# Designing a nanobody against a DUF3892 domain-containing protein

The target was a DUF3892 domain-containing protein from the TACK group.

Target sequence: MGKWADYLISAVKYDTKNRIIQVRQHQDFGEKIDEGEIIDRDTLTSNLKHGKTYMTVFSSNNNWKPGDYVRIVKMSGSYSIRTDSNKVEHDNLKFVLELE

Starting nanobody, numbered sequentially along the chain: EVQLVESGGGLVQAGGSLRLSCAASGRTSSIGMMGWFRQAPGKERTFVARIIWSDGGTYYADSVKGRFTISRDNAKNTVYLQMNSLKPEDTAIYYCAALGMLSGGDLRTYWGQGTQVTVSS

Folding the sequences together gives this model.
């Protein structure tokens, strides 16, 4: 069954330096999308490097929006995880619900 | 609660063009994006293109980029797939799909019945 992405991200937690600590990911099986699970930054990075696709989703004021695909943006000696292509060291999935 | 109805499939010569339509009805306010998938004989259903409902942002599978264009008409709750430079490998059942968010934050994909596209050499 076709799917939008391997995973959808509905929530994120950042540290004080804007580095992702955790995300809530939902596996897209095509016919069903699961309830979700929390994963850490290392797991997210590994999945992205192995070709898994991620798309963000978020809710705003009784409406929801699908976001964009997530990518690794490479820089000399470092990387960031973002939905845009800006070459900066901070992670940014734009406005996605913050995990507590 | 969301129904999707595809139309516009048919037989076309290689190099030709075809335009698919998908009309959404029911609780369409829950839809965040719509898109197209296709299933060739004996193969799995695969992604073709999607459009984000709120801002019109598009995304395409590599195999169709530059040849297919997805678009929408919000007033009619309808999405279109313009298929140009068709090849025999584009032969498939084309399915419309919509990603919706239910109350409580659950995500669901709605599927249409499919429309056959056949590209002859």
């Amino acid at each position: 069954m076709g799917k939008w992405a391997d995973y959808l991200i509905s929530a994120v937690k950042y540290d004080t330096k804007n580095r992702i600590i955790q995300v809530r990911q939902h596996q897209d099986f095509g016919e069903k999308i699961d309830e979700g699970e929390i994963i850490d930054r290392d797991t997210l990075t590994s999945n992205l490097k192995h070709g898994k696709t991620y798309m963000t989703v978020f809710s705003s004021n009784n409406n929801w929006k699908p976001g964009d695909y997530v990518r690794i943006v490479k820089m000399s000696g470092s990387y960031s995880i973002r939905t845009d292509s800006n070459k900066v060291e901070h992670d940014n999935l734009k406005f996605v619900l913050e995990l507590e | 609660e969301v129904q999707l109805v595809e139309s516009g499939g048919g037989l076309v010569q290689a190099g030709g063009s075809l335009r698919l339509s998908c009309a959404a009805s029911g609780r369409t306010s829950s839809i965040g994006m719509m898109g197209w998938f296709r299933q060739a004989p004996g193969k799995e259903r695969t992604f073709v293109a999607r459009i984000i409902w709120s801002d019109g942002g598009t995304y395409y599978a590599d195999s169709v980029k530059g040849r297919f264009t997805i678009s929408r008409d919000n007033a009619k709750n309808t999405v279109y797939l313009q298929m140009n430079s068709l090849k025999p490998e584009d032969t498939a059942i084309y399915y419309c799909a919509a990603l919706g968010m239910l109350s409580g934050g659950d995500l669901r994909t709605y599927w249409g019945q499919g429309t056959q596209v056949t590209v002859s050499s």

All structures and binding outcomes described here were computed by a predictive model rather than measured.

## 1. S54N

The replacement S54N, in the nanobody's CDR2, left predicted binding about the same. Serine had only grazed target K65, whereas asparagine hydrogen-bonded to the backbone of target W64. Elsewhere, binder R45 gained a salt bridge with target E31, and binder M33 lost contact with target P66. The new polar contacts brought no clear net benefit, and the starting design remained the current lead.

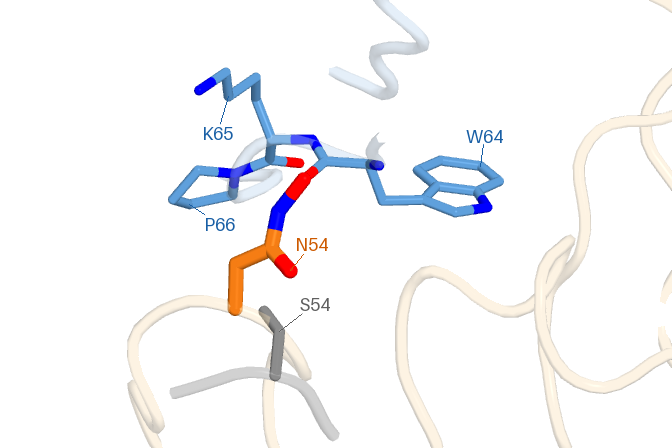
S54N beside target W64, K65 and P66, with the old side chain in gray, the new one in orange and target residues in blue. The close-ups each come from a single predicted structure, whose polar contacts are dashed; only those that persist from model to model count as bonds in the text.

## 2. G32I

G32I, in CDR1, gave a poorer predicted binder and was dropped. The glycine had lain lightly against target W64 and P66, but the variant could not be placed on the target with confidence. A branched side chain may have crowded this spot or restricted a backbone shape that glycine allowed.

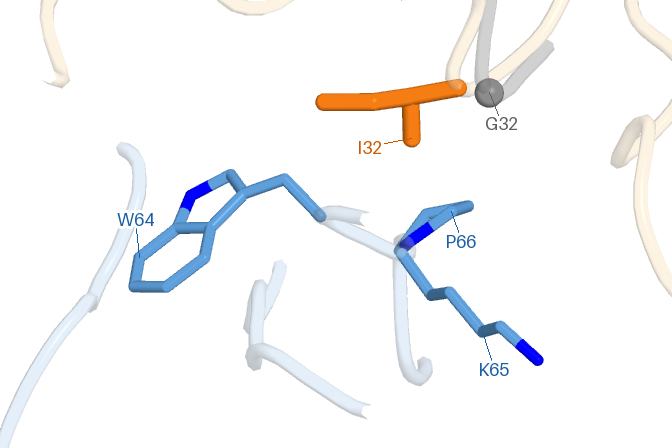
G32I with target W64, K65 and P66.

## 3. G35K

With G35K, at the end of CDR1, the nanobody was a poorer predicted binder than the current lead. Glycine had made marginal contact with target W4, a tryptophan surrounded by binder side chains. The lysine variant had no reliable pose, perhaps because a long, charged side chain could not fit there. Glycine was retained.

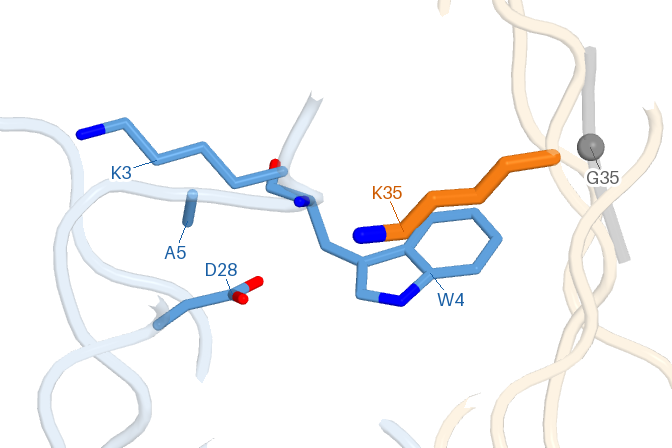
G35K overlaid on the earlier design's pose, with target K3, W4, A5 and D28.

## 4. A97I

A far poorer predicted binder resulted from A97I, at the base of CDR3. Alanine had packed against target W4, and with isoleucine the binding arrangement became uncertain. Both residues are hydrophobic, so size was the likelier problem: a methyl group apparently fitted where a branched chain did not. The replacement was discarded.

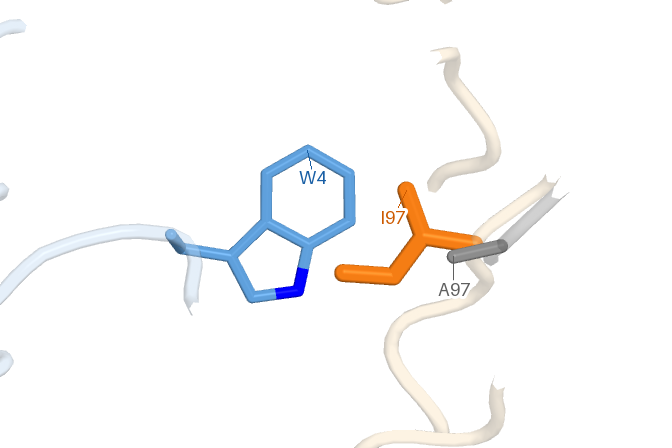
A97I next to target W4.

## 5. L107F

L107F, in CDR3, produced a far better predicted binder. Leucine had packed against target L8, I33 and V57. Phenylalanine kept all three and also reached target H26 and W64. Its broad, flat ring probably covered this largely hydrophobic patch more fully while providing a partner for the two aromatic residues. This variant became the current lead.

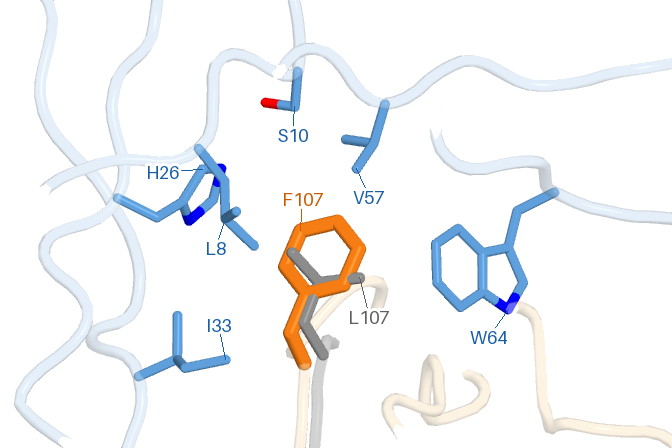
L107F among target L8, S10, H26, I33, V57 and W64.

## 6. R50G

The CDR2 replacement R50G made the nanobody a far poorer predicted binder. Arginine had rested against target W4, and no dependable pose emerged without it. Although charged, arginine has a hydrocarbon stem and a flat tip that can both lie against an aromatic ring. Glycine presumably left that part of W4 uncovered, and it was not kept.

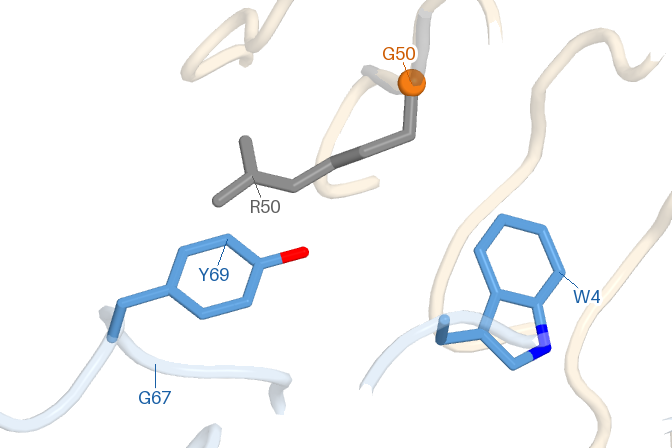
R50G overlaid on the earlier design's pose, with target W4, G67 and Y69.

## 7. S54D

S54D, in CDR2, yielded a better predicted binder. Serine's faint contact with target K65 became a salt bridge. Binder M101 also gained packing against target V57, K65 and P66, while binder S30 lost its backbone hydrogen bond to target W64 and binder L99 lost contact with the same residue.

Asparagine, similar in size but uncharged, had made little difference on the starting design, which suggested that the negative charge mattered. The current lead now carried S54D and L107F.

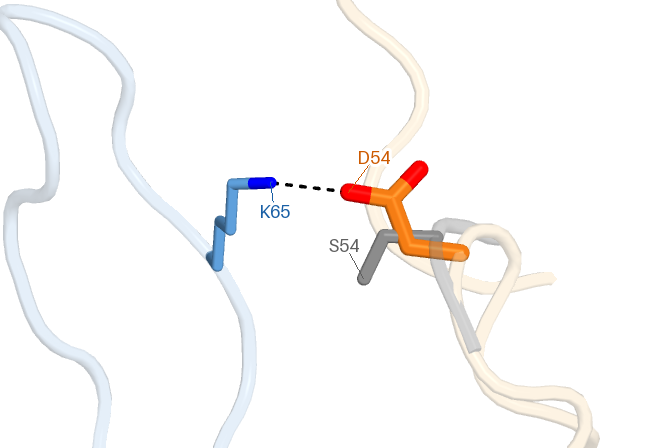
S54D with target K65.

## 8. R50G

Applied to the updated lead, R50G again gave a far poorer predicted binder. Glycine made no lasting contact with the target, so the arginine's packing against target W4 disappeared. Binder F107 also lost a contact it had acquired with target S10. A new hydrogen bond from binder Y59 to target D68 evidently did not compensate, and R50 stayed.

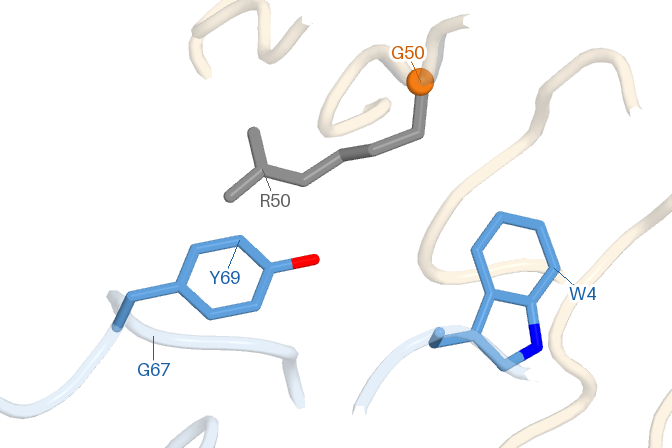
R50G near target W4, G67 and Y69.

## 9. M33L

The CDR1 variant M33L was neither a better nor a poorer predicted binder. Leucine packed against target W4, M55 and P66, just as methionine had. The position seemed to need a medium-sized hydrophobic side chain, with no special requirement for sulfur. The current lead kept its methionine.

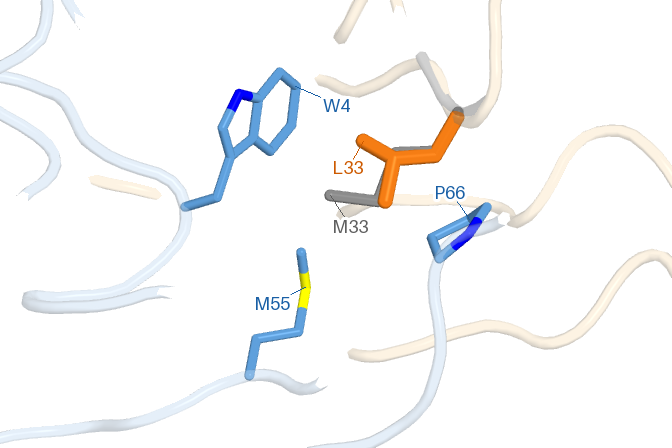
M33L with target W4, M55 and P66.

## 10. G35A

Adding a single methyl group through G35A, in CDR1, gave a far poorer predicted binder. Alanine packed against target W4, which glycine had only brushed, but binder F37 and R50 both lost their contacts with that tryptophan. The methyl group probably kept W4 from settling among its other partners, so the new contact came at the expense of existing ones. It was not carried forward.

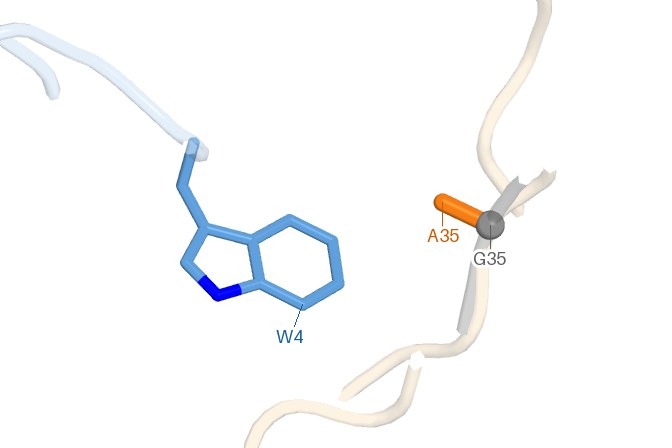
G35A beside target W4.

## 11. F107L

Reversing the earlier CDR3 replacement with F107L left a far poorer predicted binder. Phenylalanine had touched target L8, S10, H26, I33, V57 and W64, whereas leucine reached only I33 and W64. Binder M101 also lost contact with target V57, although binder G105 gained a backbone hydrogen bond to target W64. The ring thus appeared important with or without D54, and it was retained.

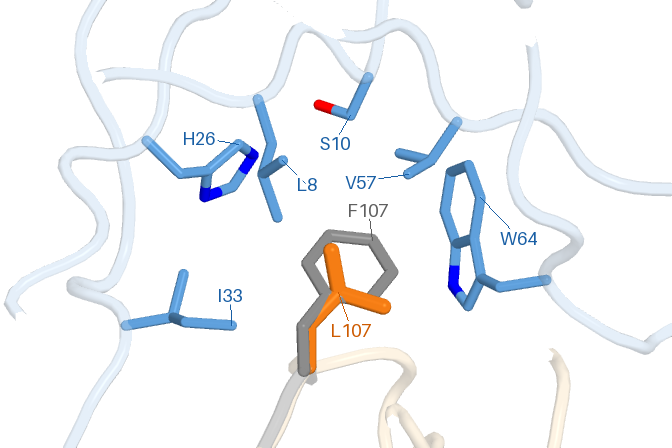
F107L among target L8, S10, H26, I33, V57 and W64.

## 12. G35T

G35T, in CDR1, was a far poorer predicted binder and was set aside. Glycine's light touch on target W4 gave way to a complex that could not be modelled confidently. Charged lysine, small nonpolar alanine and polar threonine had now all fared worse than glycine, which pointed to a lack of room for any side chain.

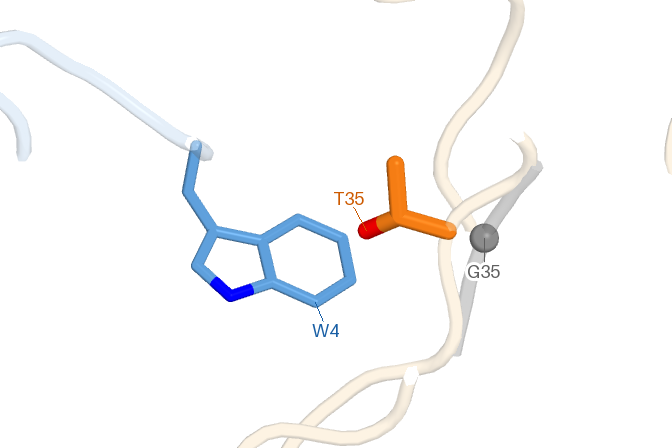
G35T overlaid on the earlier design's pose, with target W4.

## 13. G105Y

Predicted binding was essentially unchanged by G105Y, in CDR3. Glycine had skimmed target H26 and W64, while tyrosine packed against both and against target S10 and R24. Binder F107, however, lost its contact with S10. The tyrosine may partly have taken over surface that was already covered. The current lead was unchanged.

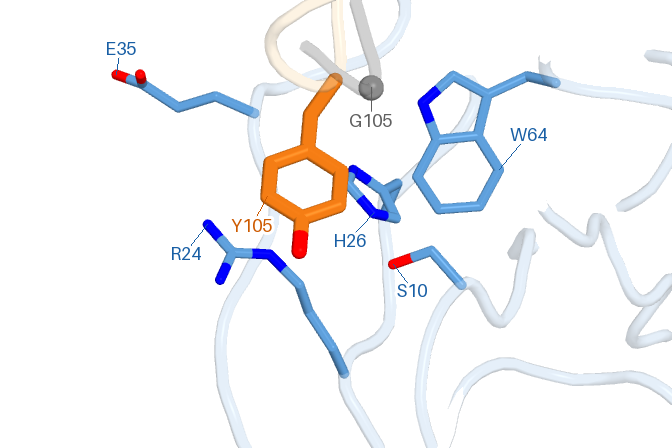
G105Y with target S10, R24, H26, E35 and W64.

## 14. L102F

L102F, also in CDR3, gave a better predicted binder. Leucine and phenylalanine each made only glancing contact with target W64, so the contacts did not explain the gain. An effect on the loop's own shape was possible but unproven. The current lead now combined L102F with S54D and L107F.

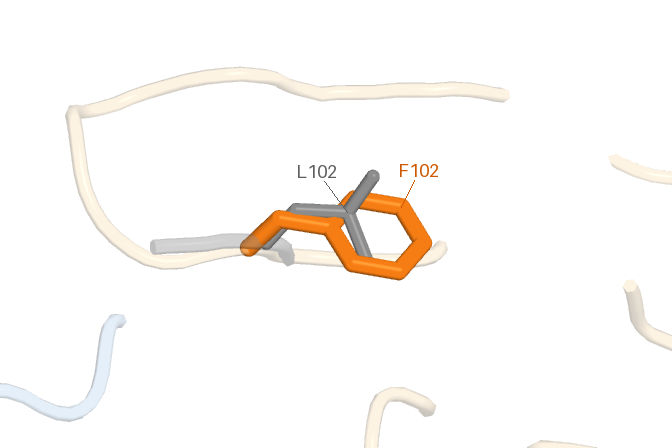
L102F, with no target residue close enough to be drawn.

## 15. G57S

The variant with G57S, in CDR2, was a comparable predicted binder to the current lead. Neither glycine nor serine contacted the target consistently, so the added hydroxyl group apparently had no partner there. The replacement was not adopted.

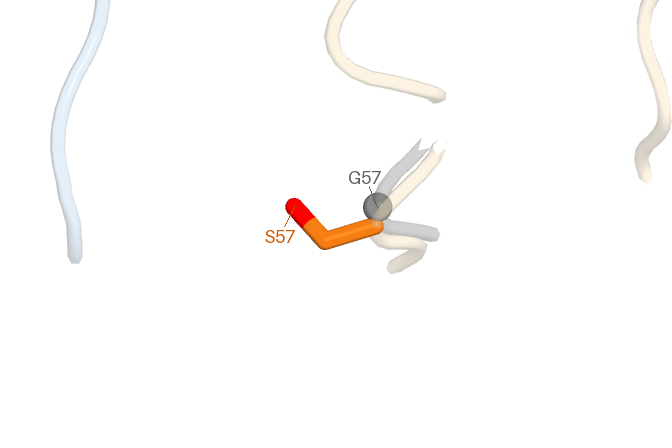
G57S, with no target residue near enough to show.

## 16. M34V

M34V, in CDR1, made no appreciable difference to predicted binding. Methionine and valine both lay at the fringe of target W4. Binder R50 lost its packing against W4 without a clear penalty, a hint that this contact alone might not account for the cost of R50G. M34 was kept.

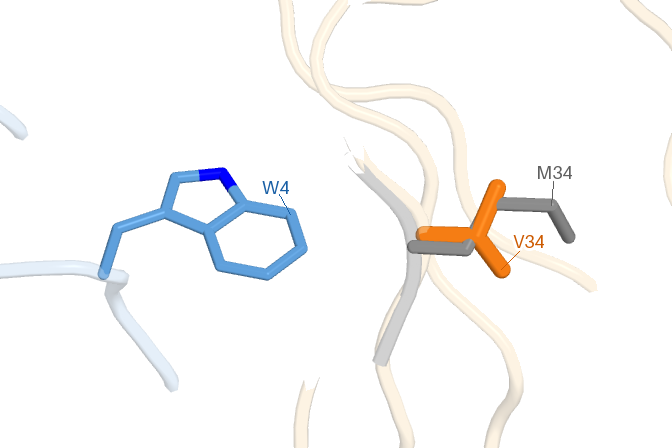
M34V near target W4.

## 17. D106E

Lengthening an acidic CDR3 side chain through D106E gave an equivalent predicted binder. Neither aspartate nor glutamate held a stable contact with the target, so the extra reach seemed to offer nothing. The current lead stood.

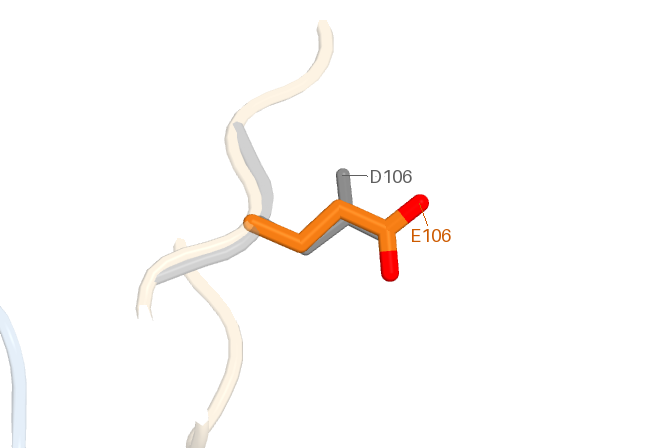
D106E, with no target residue within drawing range.

## The final design

The best design carried S54D, L102F and L107F. It was a far better predicted binder than the starting nanobody, and its interface was modelled with confidence.

Final sequence: EVQLVESGGGLVQAGGSLRLSCAASGRTSSIGMMGWFRQAPGKERTFVARIIWDDGGTYYADSVKGRFTISRDNAKNTVYLQMNSLKPEDTAIYYCAALGMFSGGDFRTYWGQGTQVTVSS

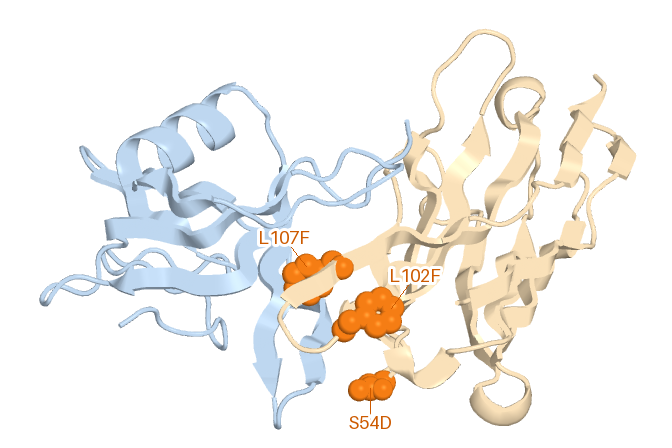
The final complex, with the target in pale blue, the binder in pale orange and side chains that differ from the start as orange spheres.

## What this target wants from a binder

The predictions favored a close-fitting pocket for target W4, lined by binder M33, F37, R50, A97, L99 and T109, with T109 also supplying a hydrogen bond. Position 33 accepted methionine or leucine, while position 35 favored glycine, position 97 the small alanine and position 50 the long arginine. Nearby, framework residues E44, R45 and W111 hydrogen-bonded to the backbone of target M1, G2 and G30, respectively.

The largest predicted gain came from an aromatic ring at binder position 107, spanning target L8, S10, H26, I33, V57 and W64. Aspartate was favored at position 54, opposite target K65, with binder M101 and I52 packing around target P66 and binder Y59 against target Y69. Phenylalanine was also preferred at position 102, for reasons that remained unclear.

The predictions argued against adding bulk at binder positions 32, 35 and 97, removing the side chain of R50, or returning F107 to leucine. Extra contacts, as with G35A and G105Y, did not by themselves improve predicted binding.